# Fitting a helical minibinder to an NTF2 family protein

A tryptophan sits in a loop at the target's binding site, near a helix that mixes small, hydrophobic and acidic residues. The target is a nuclear transport factor 2 family protein from Fodinicola feengrottensis, and its partner is a 66-residue minibinder.

Target sequence: MRGFEAFWSRPDATLVAPILTDDVVGHWAGTAEPVRGKVDYVGCIAALLEALPDVRLTVAESASSGDFSFVRWIMQATGRRGPFEISGIDRIHTVEGLVDENHVIVDTRPHSTTAPASPSPGRNNVELATPTHRWGAKLS

Starting binder: MNFIEIFIILMRMLRGGRSYDDVLRLLRRLAKKAMESAKNRDEYRRVESRTRILSRFLEFIEYLLD

Predicted starting complex, target first:
């Protein structure tokens, strides 16, 4: 995924549209409904870059299976409490070299220990009361 | 104002220190105006879908910023 790594080393939203099909579908973390179409997909990337202007993703591992590419990335950015790091996986499908579908899974465990930022303390405490290996517990 | 411009404005407000609740209220006002201006059912559905996407994306960005 040289294109993925190159783009995310110096992200620029104006470079996104040419690598997408017109009918691209994005399944992004935090969305209940997929983002459909090139315009909205680019808009989401532009919004991310606006909110996190120093964001970068580096490739930790990648693999391919047919027209699918799986990229585990590490995101580095700056939030209100300073620099942070979070990892995730993109499952990318291409048609003739253009991205027509991307499914994003984010590992929210290190950052989601701040899930108490949502004001619902009782329910979150139940999750903490399960003493088995947390890495086996499912995020949402 | 198009979808990308709305995204950018909302993100600037959030990064600039406006509260999540204030930004969400603005999103809801803009969505209401856009739905009231929709010329047909397809346009109305596009506004609805984009609003849901924007709302979830805003929630996710707030999570990352926090």

Every structure and binding outcome here comes from prediction, and none from measurement.

Binder helix 1 lies along the target helix from Asp40 to Ala51, while binder helix 3 meets both that helix and the surrounding loops. Each round mutates the baseline, meaning the best design so far. Mutated residues always belong to the binder, and the partners they touch belong to the target.

## Along both binding helices

Round 1 makes M11F/S49D/R50K/Y63Q. Met11 rests on target Ala47, Glu50 and Ala51, Ser49 hydrogen-bonds to Glu33, Arg50 pairs with Asp40, and Tyr63 hydrogen-bonds to Thr108 and His111. After these mutations, the binder is predicted to lose affinity relative to the baseline. Lys50 keeps the salt bridge, but Phe11 leaves Glu50, Gln63 leaves His111, and Asp49 hardly reaches Glu33. Repulsion between those two acids may contribute, though no mutation is isolated.

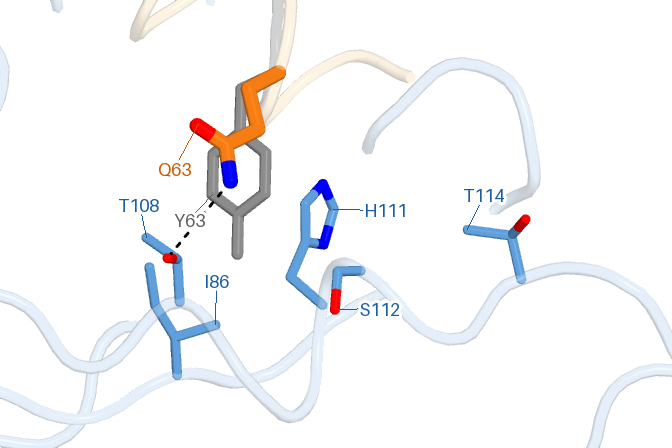
Y63Q near target Thr108 and His111, with the old side chain gray, the new one orange and target residues blue. These views use one predicted model apiece and draw its polar contacts as dashes; the discussion ignores those that don't recur across predictions.

Round 2 tries R56P, where the arginine lies against target Thr31. The computed outcome for engagement of the target is a loss. Pro56 still touches Thr31, so contacts do not explain it. Proline lacks a backbone amide hydrogen and probably strains helix 3.

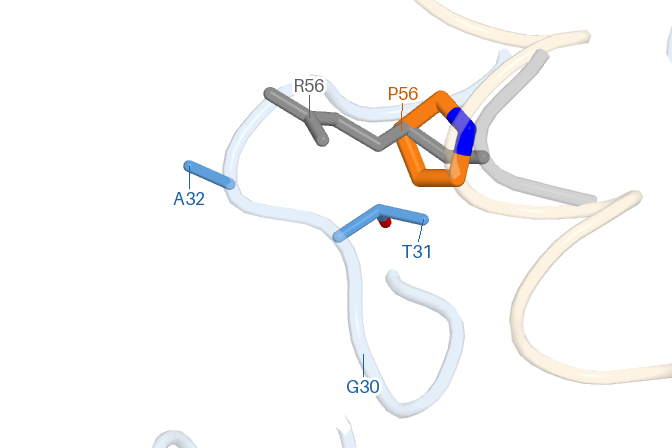
R56P beside target Gly30, Thr31 and Ala32.

Round 3 combines M11E/R15Y/I61T/E62A. Met11 and Ile61 share target Ala51, while Arg15 and Glu62 form salt bridges with Glu50 and Arg80, respectively. In this variant, the modelled interaction is greatly weakened. No reliable bound arrangement emerges, plausibly because two hydrophobic contacts turn polar just as two charge pairs disappear.

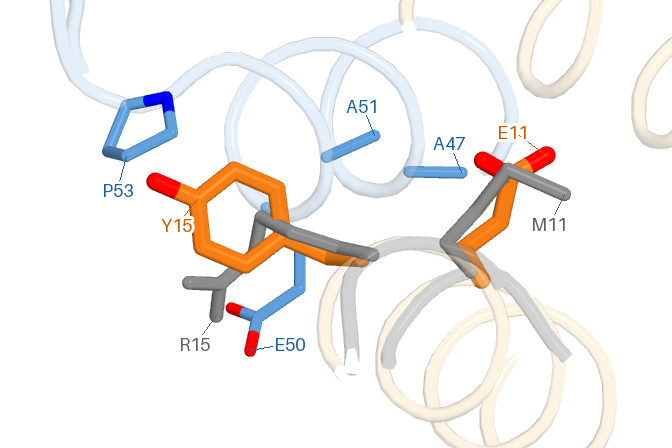
R15Y and M11E near target Ala47, Glu50, Ala51 and Pro53.

Round 4 makes R52K, replacing an arginine that pairs with target Glu33. Predicted affinity is about level with the baseline, which stays unchanged. Lys52 only grazes Glu33, suggesting that this salt bridge adds little.

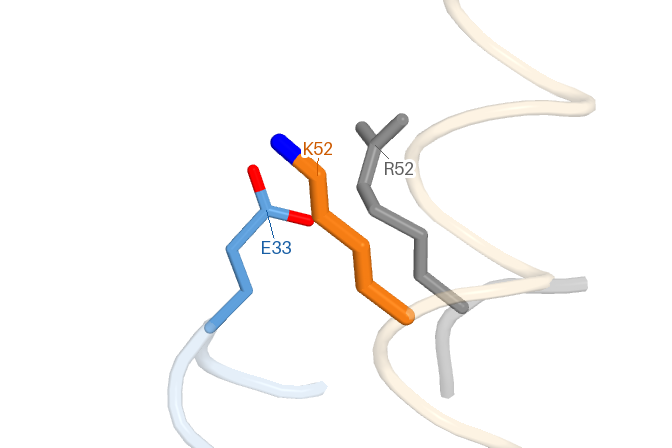
R52K beside target Glu33.

Round 5 introduces I4F/F7Y/M11R/L65I. Ile4, Phe7 and Met11 cover the target helix from Gly43 to Ala51, and Leu65 holds Arg80. The predicted result for engagement is a large loss. Tyr7 and Arg11 both bond to target Glu50, the binder shifts, and its Arg12 loses the salt bridge to that glutamate. The new polar groups may compete for a partner already taken.

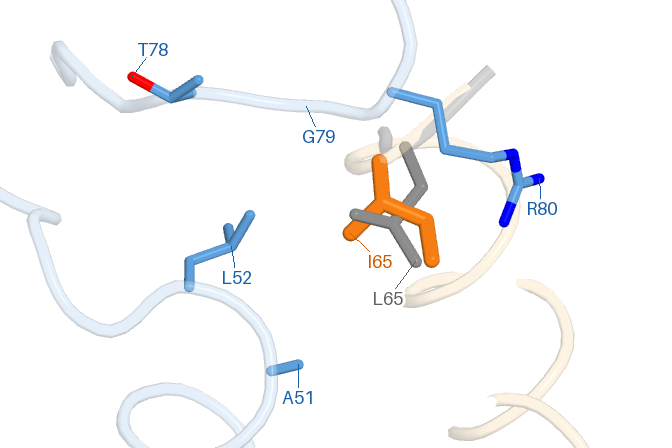
L65I near target Leu52, Gly79 and Arg80.

Round 6 tests R15S/R56G/F57M/Y63F. Arg15 bonds to target Glu50, Arg56 touches Thr31, Phe57 sits against Trp28, Ala47 and Leu48, and Tyr63 bonds to the Thr108 backbone. The modelled interaction is roughly preserved, and the baseline stands. Ser15 touches only Ala51, Gly56 makes little contact, Met57 finds Cys44, and Phe63 lies on Thr108 and His111. Either the lost bonds are dispensable or gains and losses cancel.

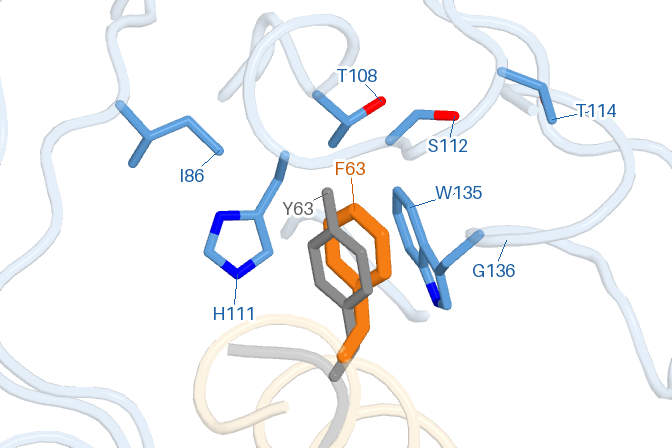
Y63F among target Ile86, Thr108, His111 and Trp135.

## The tip of helix 3 and the charged edges

Round 7 makes M11V/S49P/L64V/L65I. Met11 covers target Ala47, Ser49 bonds to Glu33, Leu64 nestles among Leu52, Phe84 and Ile86, and Leu65 meets Arg80. The binder is expected to show lower affinity than the baseline. It shifts position, Val11 loses Ala47, and Val64 retains only Phe84. Shorter side chains and a proline within a helix are both plausible causes.

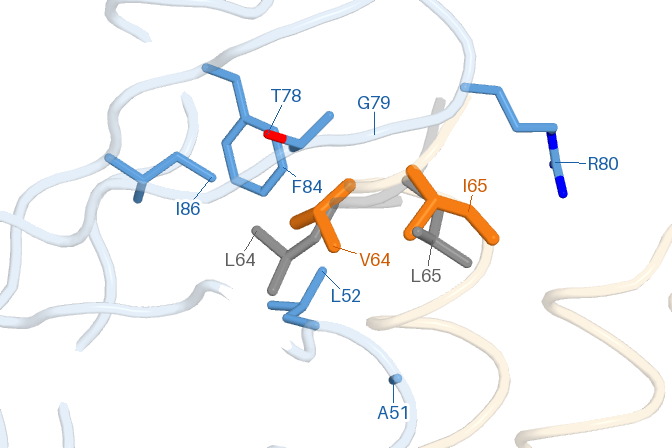
L65I and L64V near target Leu52, Arg80, Phe84 and Ile86.

Round 8 brings R12H/R50A/R56L/L65W. Arg12 and Arg50 pair with target Glu50 and Asp40, Arg56 touches Thr31, and Leu65 rests on Arg80. Computed engagement suffers a large loss. The binder finds no dependable placement. Removing two salt bridges while enlarging the tip could explain this, but the effects cannot be separated.

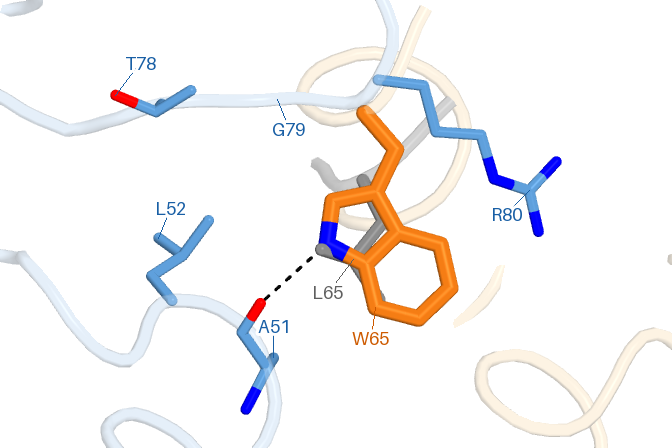
L65W beside target Leu52, Gly79 and Arg80.

Round 9 applies F3R/R12L/R56Y/Y63Q. The original residues meet target Asp40, Glu50, Thr31 and Thr108, in that order. The predicted interaction is much weaker. In a shifted arrangement, Arg3 pairs with Asp40 and Tyr56 spreads over Gly30 to Ala32, but Leu12 scarcely meets Glu50 and Gln63 loses His111. The added contacts apparently cannot offset what is disturbed.

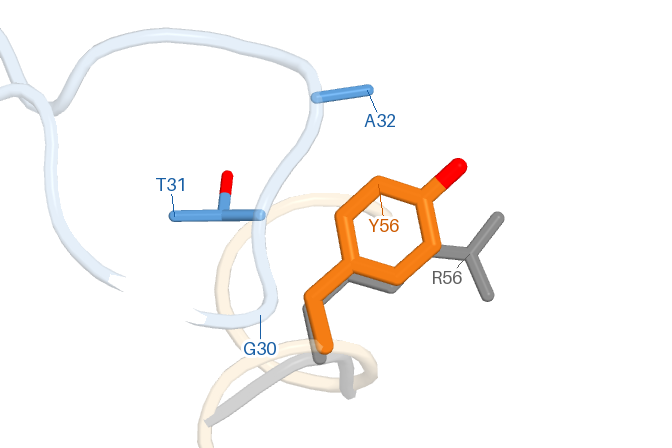
R56Y against target Gly30, Thr31 and Ala32.

Round 10 makes R15F alone. Arg15 bonds to both the side chain and backbone of target Glu50 and leans on Ala51 and Pro53. Predicted affinity falls far below the baseline. Phe15 keeps the nonpolar contacts but loses Glu50, and binder Phe60 comes off target Ala29. Serine also gives up Glu50 in round 6 without a net penalty, so the bulky ring may be the trouble, unless the other mutations there compensate.

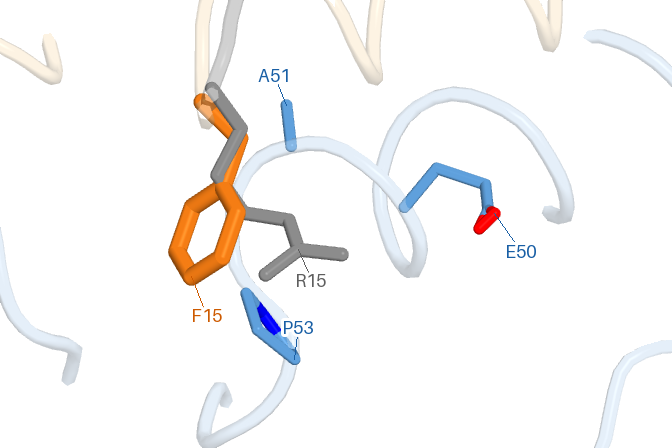
R15F near target Glu50, Ala51 and Pro53.

Round 11 tries L65V. Leu65 lies against target Arg80, and their backbones share a hydrogen bond. The modelled outcome is a loss of engagement. Val65 keeps the bond but not the packing, suggesting that a short side chain branched near the backbone fits poorly here.

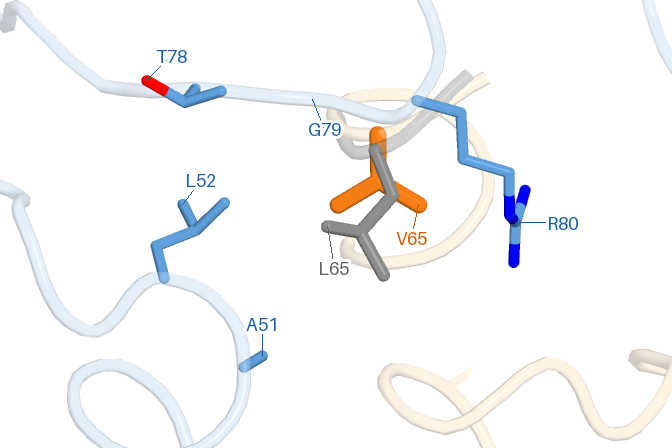
L65V near target Leu52, Gly79 and Arg80.

## The hydrophobic centre and its flanks

Round 12 makes F57W, where the phenylalanine touches target Trp28, Ala47 and Leu48. The predicted interaction is strengthened, and this variant becomes the baseline. Trp57 lies against Trp28 and Cys44 and hydrogen-bonds to the Cys44 backbone. Binder Ile61 gains target Ala47, although binder Phe3 and Phe7 give up some contacts. The indole probably helps by combining a broad aromatic face with a hydrogen-bond donor that phenylalanine lacks.

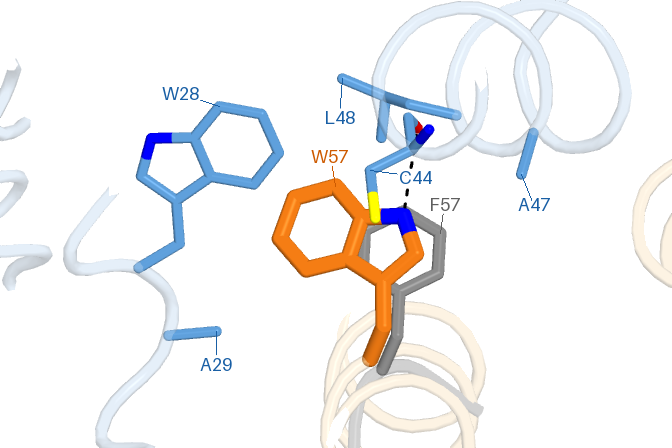
F57W among target Trp28, Cys44, Ala47 and Leu48.

Round 13 adds M11Y/L14Y/L64A/L65P. Met11 sits on the target helix, Leu14 just brushes Arg80, Leu64 contacts Leu52, Met75, Phe84 and Ile86, and Leu65 meets Leu52 and Arg80. Expected affinity drops far below the baseline. No convincing complex forms, perhaps because the tyrosines crowd helix 1 while alanine and proline strip and distort the tip of helix 3.

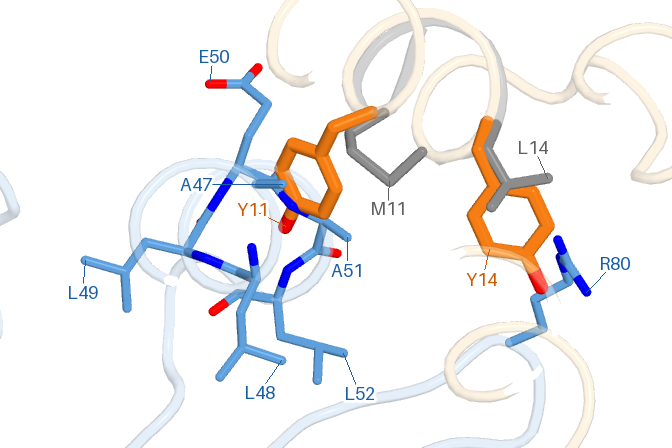
M11Y and L14Y near target Ala47, Glu50, Ala51 and Arg80, with the variant laid onto the earlier design's pose.

Round 14 tests R50Q/W57Y/E59Y/Y63L. Arg50 pairs with target Asp40, Trp57 spans Trp28 and Cys44, Glu59 skims Leu139, and Tyr63 touches Ile86, Thr108, His111 and Trp135. The computed effect on engagement is a large loss. Tyr57 keeps the Cys44 hydrogen bond but loses Trp28, Gln50 nearly leaves Asp40, Tyr59 finds no lasting partner, and Leu63 retains only Thr108 and His111. The Cys44 bond seems insufficient when the surrounding contacts erode.

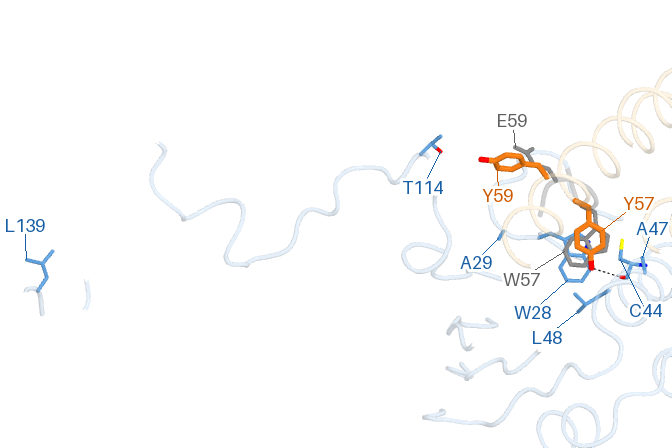
W57Y and E59Y with target Trp28, Cys44 and Leu139.

Round 15 isolates R50A, at the arginine that lies on target Asp40 and forms a salt bridge with it. The modelled interaction is weakened. Ala50 has no stable partner, and binder Ile53 and Tyr63 lose target Val35 and Trp135, respectively. The charge pair likely helps seat helix 3.

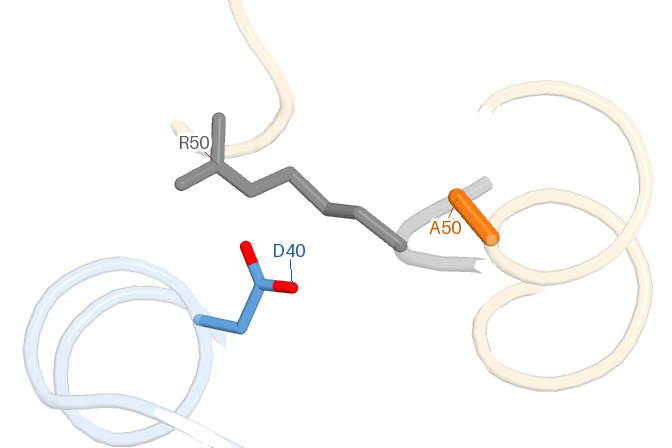
R50A beside target Asp40.

Round 16 makes L64R, where the leucine sits among target Leu52, Met75, Phe84 and Ile86. The binder is predicted to lose a great deal of affinity. It cannot be placed with confidence, probably because burying a charge among hydrophobic side chains means shedding water without gaining a polar partner.

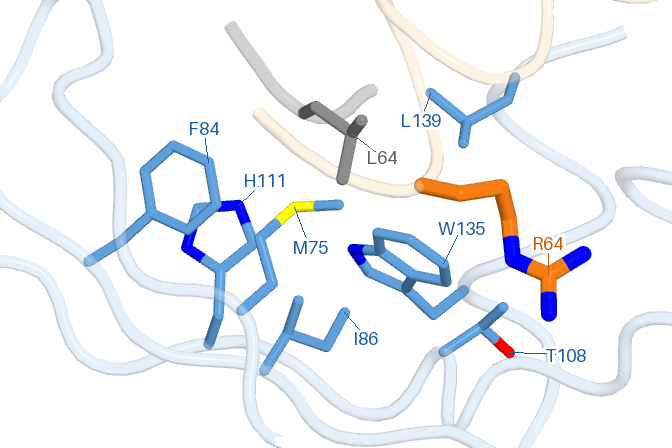
L64R near target Met75, Phe84 and Ile86, with the variant laid onto the earlier design's pose.

## The target loop around Glu33

Round 17 tries S49K, replacing the serine that hydrogen-bonds to target Glu33. Computed engagement is essentially unchanged, and the baseline stays. Lys49 rests against Glu33 without forming a salt bridge, so the serine's bond appears replaceable.

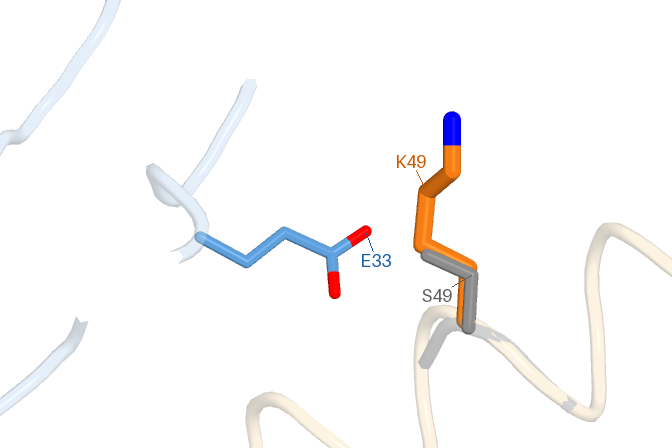
S49K beside target Glu33, with the old binder laid onto the new pose.

Round 18 combines S49K/I53L/R56Q/I61L. Ser49 bonds to target Glu33, Ile53 touches Glu33 and Val35, Arg56 meets Thr31, and Ile61 covers Ala47 and Leu48. The predicted interaction is strengthened, and all four mutations enter the baseline. Leu53 extends to Thr31 and Cys44, Gln56 hydrogen-bonds to the backbone of Ala32 and Glu33, and binder Trp57 gains Thr31. Since S49K is neutral alone and Leu61 keeps the same partners, positions 53 and 56 are the likelier contributors, though neither mutation is tested separately.

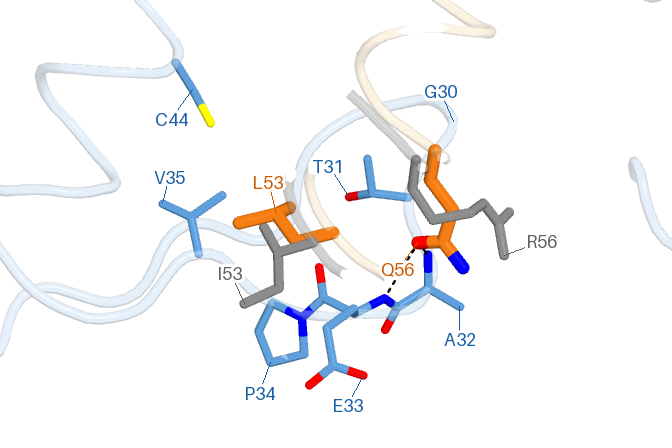
I53L and R56Q with target Thr31, Ala32, Glu33, Val35 and Cys44.

## The interface as a whole

The best design carries S49K/I53L/R56Q/F57W/I61L. Its interface is modelled with confidence, and its predicted binding is far better than that of the starting design.

Final binder: MNFIEIFIILMRMLRGGRSYDDVLRLLRRLAKKAMESAKNRDEYRRVEKRTRLLSQWLEFLEYLLD

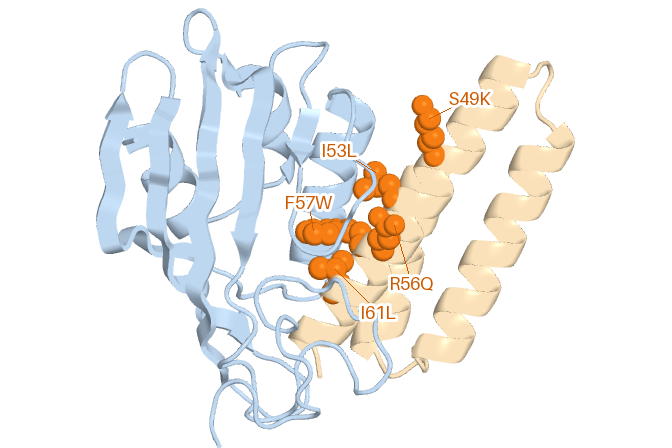
The whole final complex, with the target pale blue, the binder pale orange and side chains that differ from the start as orange spheres.

The predictions favor a hydrophobic face on binder helix 3, with tryptophan at 57 against target Trp28 and Cys44, leucine at 64 beside Leu52 and Phe84, and leucine at 65 near Arg80. Leucine at 53 and glutamine at 56, favored as part of a group, fit the target loop from Thr31 to Val35.

Around that face, they favor a positive charge at binder position 50 opposite target Asp40, while positions 49 and 52 tolerate lysine. On helix 1, the best design keeps hydrophobic residues at 7 and 11 and arginines at 12 and 15, though only position 15 is tested alone. The predictions argue against phenylalanine at 15, alanine at 50, proline within helix 3, valine at 65 and a buried charge such as arginine at 64.